# Mutations in a nanobody designed against a GIY-YIG nuclease family protein

Target sequence: MDAGTVANTVNWGVHAFYVLSMEADWNDEPGVYIFAGIQADALWHAYYVGSTESFKARLQDHEHWLPACRLGASHVHALVVPLQAEREQIEQELIATYRPYLNTQPGWSAPVSTE

Starting nanobody (VHH, 126 residues): QVQLVESGGGLVQAGDSLRLSCAASGRTFGSLFIGWFRQALGKEREFVAVIEWNGDFTYYTDSVKGRFTISRDNAKNTVYLQMNSLKPEDTAVYYCARFVPLTSLDGSYLDDNTYWGQGTQVTVSS

Folding the sequences together gives this model.
């Protein structure tokens, strides 16, 4: 273990997400992603949570990225989650917990039921 | 062990400029955030500005936007806060900090990995 290196992760709930930029060289891995930014309280705030079978495919031109940036997003936080049921569960947990603005707009619906 | 040393504070008049420096020694700041906080007499410490050490991100609290600029010199392990158009309400002890921002539901924006400098006084007279 390299004591001089600090991992660039942040916990959302119990899950450690890597802090990346939208311009990262995204690969074909499946997972959960968060459009996030730091506000005046010096904390990360979530503006959108999503899941995908492929970061590379989904994040290339995401319709919520520019709206998230107008709200304050600056980074994409990502967690690889190979199993579909697990990434959908994590997505639902984070939306319920953090209530990102773009996931609570009229017309948005979760990919998995929230009943 | 990480040490942070602030310098550049002083007594100035409203409208003047100052540049604060935060020099780091010990372990380097990899993919971390370095920020400036300030604490006025009788008030809680408040966030001023942050810079991403290995990225292009900066962020400023509203009261300093357009007047303050945060920058870095990675070769010197130093972060700067250029403060222009200073106002009496900018009077405070200014601290630099190395930290990992937490999420909004963690109850605190600082954790055990936060390292603080000793602070430098900035006093702006009217």
């Amino acid at each position: 273990m390299d004591a001089g290196t600090v991992a660039n992760t942040v916990n959302w709930g119990v899950h450690a997400f890597y802090v990346l930029s939208m311009e990262a060289d995204w690969n074909d891995e499946p997972g959960v992603y968060i459009f996030a930014g730091i506000q005046a309280d010096a904390l990360w705030h979530a503006y959108y949570v999503g899941s995908t079978e492929s970061f590379k495919a989904r994040l290339q031109d995401h319709e919520h990225w520019l709206p998230a940036c107008r709200l304050g997003a600056s980074h994409v936080h990502a967690l690889v989650v190979p199993l579909q049921a697990e990434r959908e569960q994590i997505e639902q947990e984070l939306i319920a917990t953090y209530r990102p603005y773009l996931n609570t707009q009229p017309g948005w619906s979760a990919p998995v039921s929230t009943e | 062990q990480v040490q942070l040393v602030e310098s550049g504070g002083g007594l100035v008049q409203a409208g003047d400029s100052l540049r604060l420096s935060c020099a780091a020694s010990g372990r380097t700041f990899g993919s971390l955030f370095i920020g400036w906080f300030r604490q006025a007499l009788g008030k809680e410490r408040e966030f001023v500005a942050v810079i991403e050490w290995n990225g292009d991100f900066t962020y400023y609290t509203d009261s300093v936007k357009g007047r303050f600029t945060i920058s870095r010199d990675n070769a010197k392990n130093t972060v700067y806060l250029q403060m222009n158009s200073l106002k009496p309400e900018d009077t405070a002890v200014y601290y630099c900090a190395r930290f990992v921002p937490l999420t909004s539901l963690d109850g605190s924006y600082l954790d055990d990995n936060t390292y603080w400098g000793q602070g430098t006084q900035v006093t702006v007279s009217s």

The target is a GIY-YIG nuclease family protein, or possibly one domain of it, from a Gammaproteobacteria bacterium. The site centres on its I38–H45 segment, two strand sections joined by a loop. Binder F33 and P101 pack against target I38 and W44, while binder L102 and S104 form backbone hydrogen bonds with W44. Framework residues F37 and F47 cover target A42, and CDR2 reaches target Q39, A40, S74 and H75.

All structures are modelled, and every statement about binding rests on a computed score rather than a measurement. Residues are numbered sequentially along each chain, not by an antibody scheme. Each round mutates the binder and compares it with the parent sequence, the best design up to that point.

## Round 1: V100P/Y109P

V100P/Y109P, in CDR3, is predicted to diminish binding sharply, and no reliable complex emerges. In the parent sequence, V100 only grazes target T9 and Y109 has no stable contact. Proline restricts the backbone and removes an amide hydrogen, so either mutation could distort the loop.

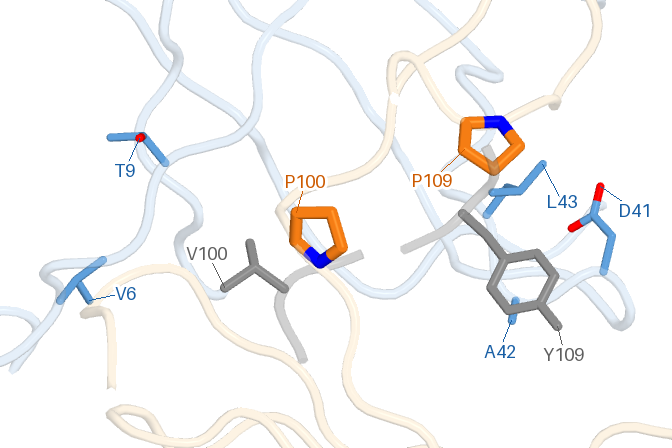
V100P/Y109P near target V6, T9 and D41–L43, with old side chains in gray, new ones in orange and target residues in blue. Throughout, dashed lines are the polar contacts of just the one model drawn; the text goes by what most predictions agree on, which may be fewer bonds.

## Round 2: L105I

With L105I in CDR3, predicted binding is essentially unchanged. Leucine packs against the target's helical residues T97 and Y98, whereas isoleucine reaches only Y98. Either hydrophobic side chain appears adequate, and L105 stays.

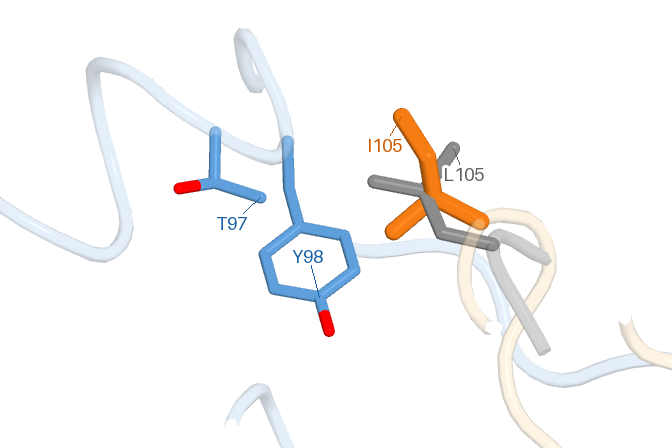
L105I beside target T97 and Y98.

## Round 3: E52S

E52S, in CDR2, ranks far worse, and the binder can no longer be placed with confidence. Glutamate hydrogen-bonds to target H75. Serine is uncharged and much shorter, so it probably cannot bridge the same gap.

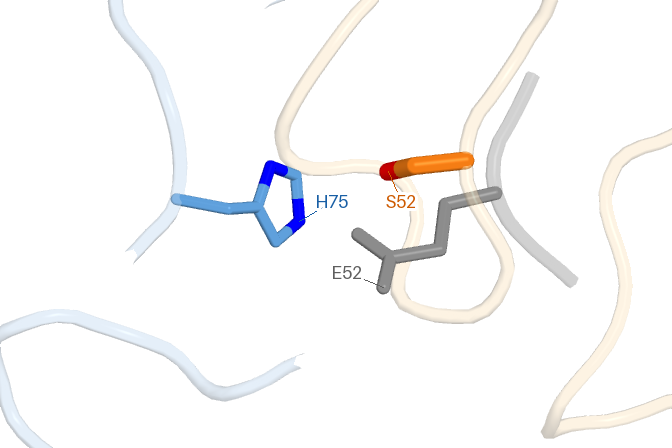
E52S next to target H75.

## Round 4: L32F

The CDR1 mutation L32F ranks level with the parent sequence and is not kept. Neither leucine nor phenylalanine touches the target consistently, so the larger ring seems to add nothing.

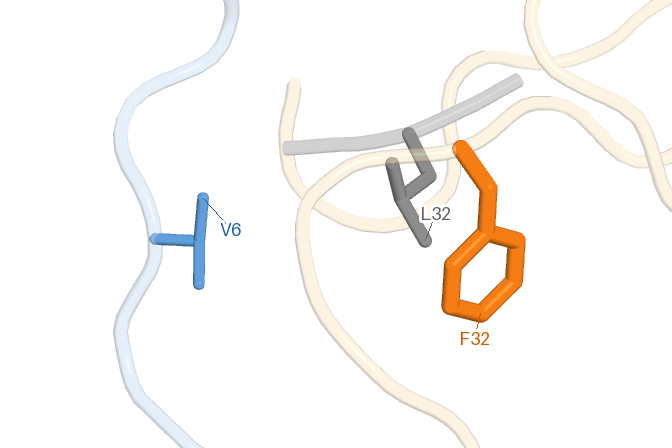
L32F with target V6.

## Round 5: R27D

R27D, also in CDR1, leaves predicted affinity about the same. Arginine's marginal contact with target G4 disappears, as does the hydrogen bond from binder Y59 to the backbone of target A40. The charge reversal appears to matter little in this parent sequence, and R27 remains.

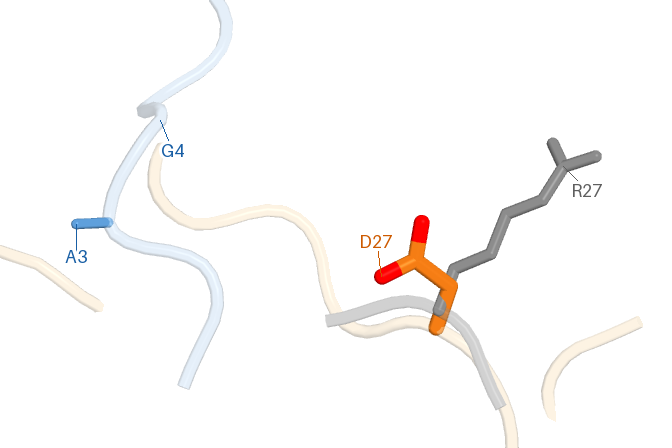
R27D near target A3 and G4.

## Round 6: V100Q

V100Q in CDR3 is predicted to boost binding. Where valine merely brushes target T9, glutamine hydrogen-bonds to target N8 and W44. Its longer side chain ends in an amide that can both donate and accept, which likely lets it link the N-terminal region to the centre of the site. Q100 enters the parent sequence.

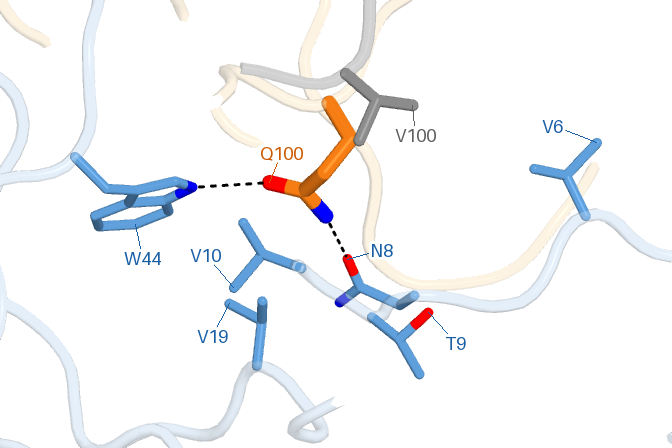
V100Q among target N8, T9, V10 and W44.

## Round 7: T103P

Predicted affinity rises with T103P in CDR3. Threonine packs only against target W12, while proline contacts V10, W12 and Y98, and the adjacent binder S104 gains packing with target L43. The compact, nonpolar ring plausibly suits this largely aromatic patch and may also steady the loop. P103 is carried forward.

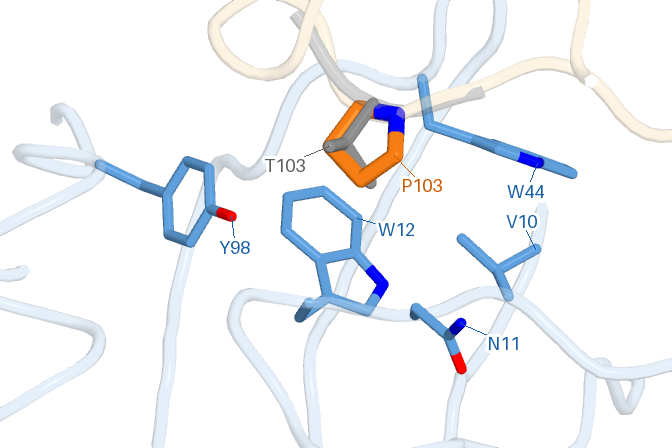
T103P with target V10, W12, W44 and Y98.

## Round 8: P101I

P101I, in CDR3, is far inferior by the score. Like proline, isoleucine packs against target I38, L43 and W44 and hydrogen-bonds to W44 through its backbone. The difference appears at binder Q100, which loses its bonds to target N8 and W44 and its packing on V10, gaining only a bond to the T9 backbone. This suggests that proline holds the loop in a shape that positions its neighbour.

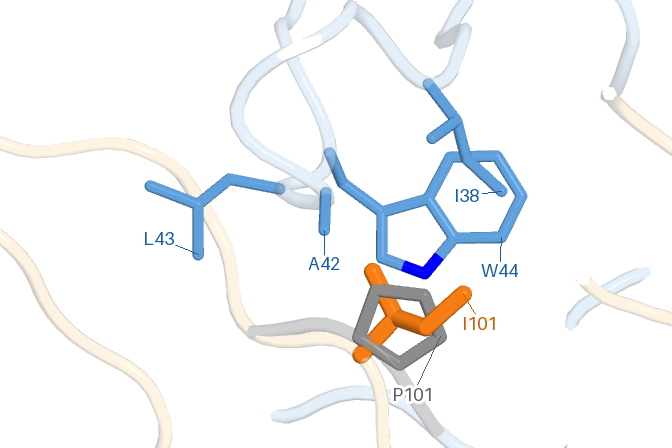
P101I against target I38, A42, L43 and W44.

## Round 9: L32P/S104N

L32P/S104N ranks better and becomes the parent sequence. In CDR1, P32 packs against target N8, which leucine scarcely reaches, although binder S31 loses its own contacts with N8. In CDR3, N104 preserves serine's packing on target L43 and H45 and its backbone pairing with W44, and the longer amide adds a hydrogen bond to H45. Either mutation, or both, could account for the gain.

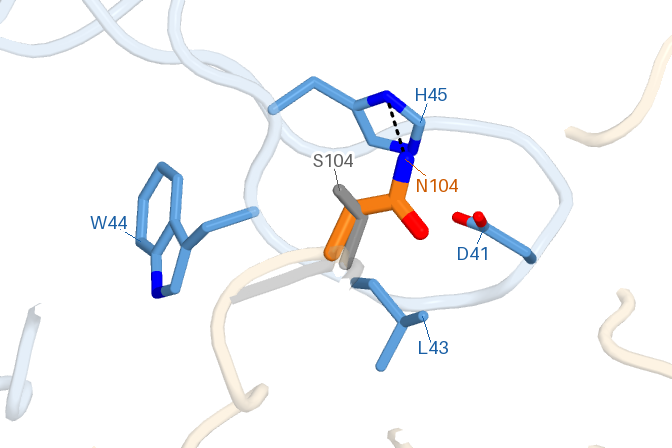
S104N beside target L43, W44 and H45.

## Round 10: T28D/Y59V

Predicted binding is reduced by T28D/Y59V. CDR1 position 28 makes no lasting contact with either side chain. In CDR2, tyrosine packs against target Q39 and A40 and hydrogen-bonds to the A40 backbone, whereas the shorter, nonpolar valine touches only I38. Lost coverage of this target loop is the likelier cause, though an effect of D28 cannot be excluded.

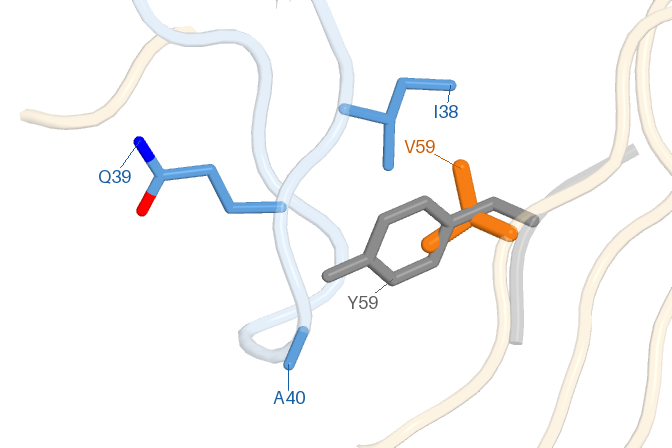
Y59V near target I38, Q39 and A40.

## Round 11: P101A

Predicted affinity falls steeply with P101A, and the model finds no dependable binding mode. Alanine offers less surface to target I38, L43 and W44 than proline does. Since the bulkier isoleucine also fares badly, the ring's shape and backbone constraint probably matter more than size alone.

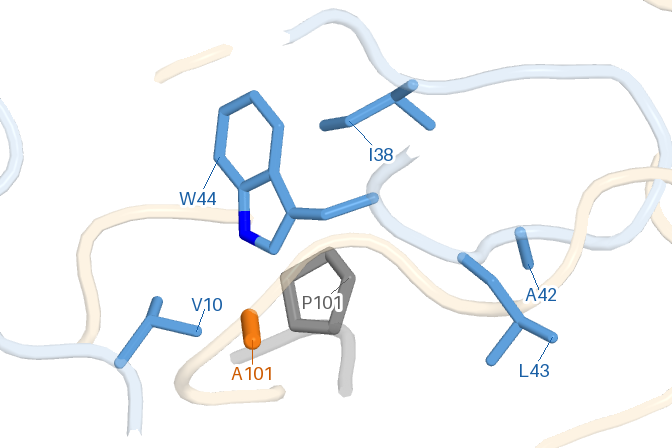
P101A laid onto the parent sequence's pose, with target I38, L43 and W44.

## Round 12: F29D/G30N

F29D/G30N, in CDR1, is superior by the score. Neither original residue engages the target steadily. D29 lies only loosely against target T5–A7, but N30 packs on A7, N8 and T9, hydrogen-bonds to the side chain and backbone of T9, and bonds to T5 through its own backbone. Binder T28 gains backbone hydrogen bonds with target T5 and V6, and binder S31 gains one with T5.

Polar residues seem to suit this stretch, whose small side chains leave the backbone accessible. N30 makes more of the direct contacts, but D29 may help reshape the loop, so the gain belongs to the pair. Both are retained.

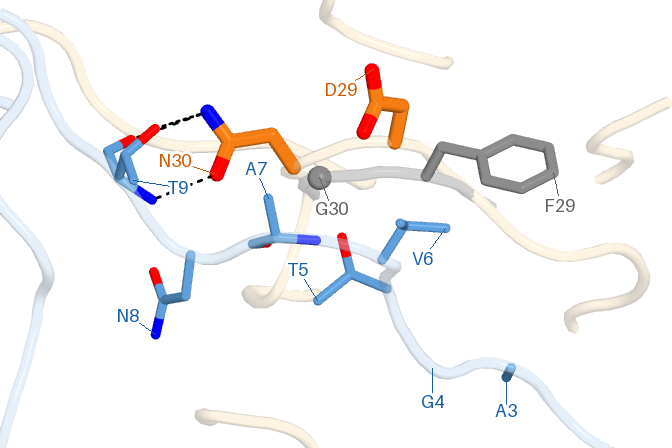
F29D/G30N along target A3–T9.

## Round 13: G107K

G107K in CDR3 has no appreciable effect on predicted binding. Glycine's faint contact with target L43 is lost, and lysine finds no regular partner. Elsewhere, binder D29 gains a backbone bond with target A7 while binder N30 stops packing on T9. The position appears peripheral, and G107 stays.

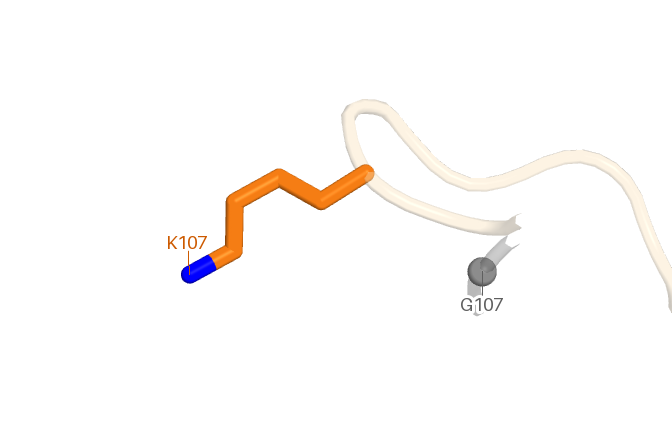
G107K, with the parent binder laid onto the new pose and no target residue close enough to draw.

## Round 14: F33I/R98K

F33I/R98K is predicted to diminish binding greatly. In CDR1, isoleucine keeps phenylalanine's contact with target I38 but loses W44. In CDR3, binder R98 packs on target A3 and hydrogen-bonds to the backbone of A3 and G4, while lysine holds no contact despite its like charge. Binder T28 also loses its backbone bonds to target G4–V6.

New contacts from binder N30 to target V6 and from binder F99 to target A42 do not compensate. The aromatic ring, arginine's broad hydrogen-bonding group or both may be needed.

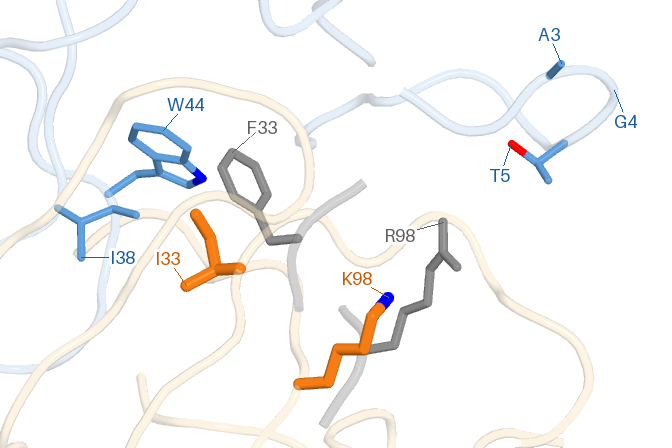
F33I/R98K with target A3, G4, T5, I38 and W44.

## Round 15: N54T/P101Y

N54T/P101Y ranks much worse and yields no trustworthy pose. N54, in CDR2, has no persistent target contact, whereas P101 sits against target I38, L43 and W44. Tyrosine may crowd that surface and lacks proline's constraint. This fits the other replacements of P101, although N54T could contribute.

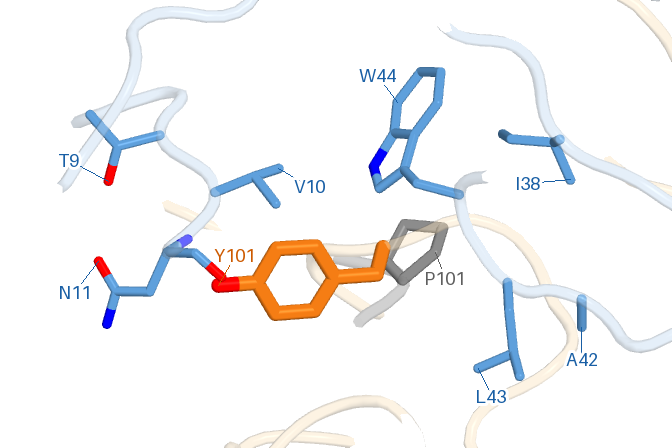
P101Y laid onto the parent sequence's pose, with target V10, I38, L43 and W44.

## Round 16: G26K/P103F

With G26K/P103F, predicted binding is strongly reduced and the binder's placement becomes uncertain. G26, in CDR1, just skims target D2 and A3, while P103, in CDR3, packs against V10, W12 and Y98. Phenylalanine may be too large for that patch, or lysine may disfavor a backbone shape that glycine allows. The two effects cannot be separated.

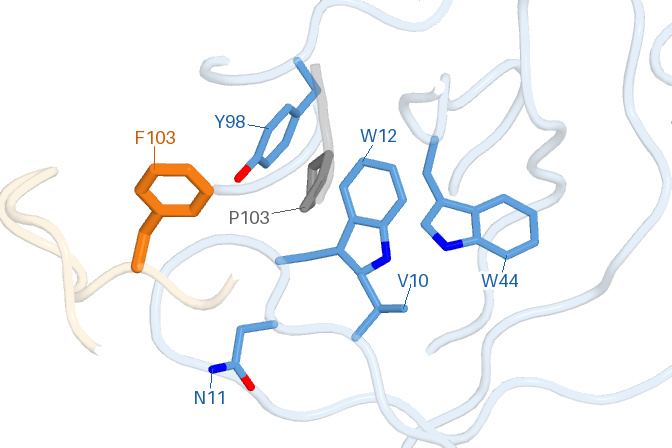
P103F laid onto the parent sequence's pose, with target V10, W12, W44 and Y98.

## Best design

The best design comes from round 12 and carries F29D/G30N/L32P/V100Q/T103P/S104N. It ranks far better than the starting nanobody, and its interface is predicted with confidence.

Final sequence: QVQLVESGGGLVQAGDSLRLSCAASGRTDNSPFIGWFRQALGKEREFVAVIEWNGDFTYYTDSVKGRFTISRDNAKNTVYLQMNSLKPEDTAVYYCARFQPLPNLDGSYLDDNTYWGQGTQVTVSS

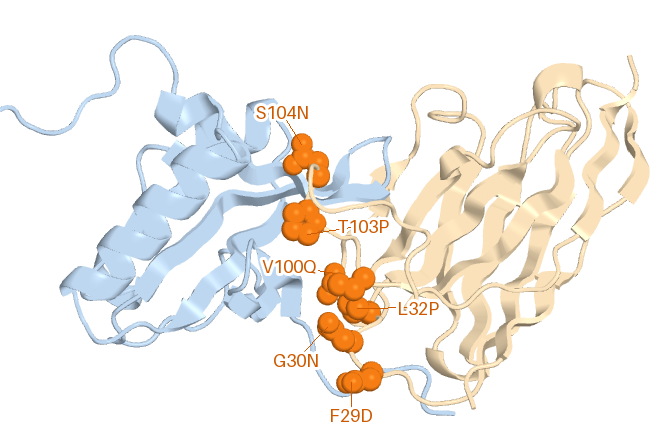
The final complex, with the target in pale blue, the binder in pale orange and side chains that differ from the start as orange spheres.

## What this target wants from a binder

The predictions favor a CDR3 that pairs its backbone with target W44 and presents Q100 to target N8 and W44, P101 to I38, L43 and W44, and P103 to V10, W12 and Y98. These three binder positions have support from single mutations. Binder N104, selected together with P32, supplies an amide for target H45, and either leucine or isoleucine at binder position 105 covers target Y98.

Along the target's N-terminal segment, the models favor hydrogen bonding from the D29/N30 version of CDR1 and from binder R98. Binder R27 forms a salt bridge with target D2 in the final model, so its earlier tolerance of aspartate may no longer hold. Elsewhere, the preferred design keeps a long acidic side chain at position 52 for target H75, and aromatic residues at 33, 37, 47, 57 and 59 around the target's I38–W44 segment.

The clearest changes to avoid are replacing P101 and shortening E52 to serine. Paired mutations also argue, less directly, against smaller side chains at 33 and 59, lysine at 26 or 98, a bulky ring at 103, and proline at 100 or 109. Added bulk at 32 or 107 brings no predicted benefit.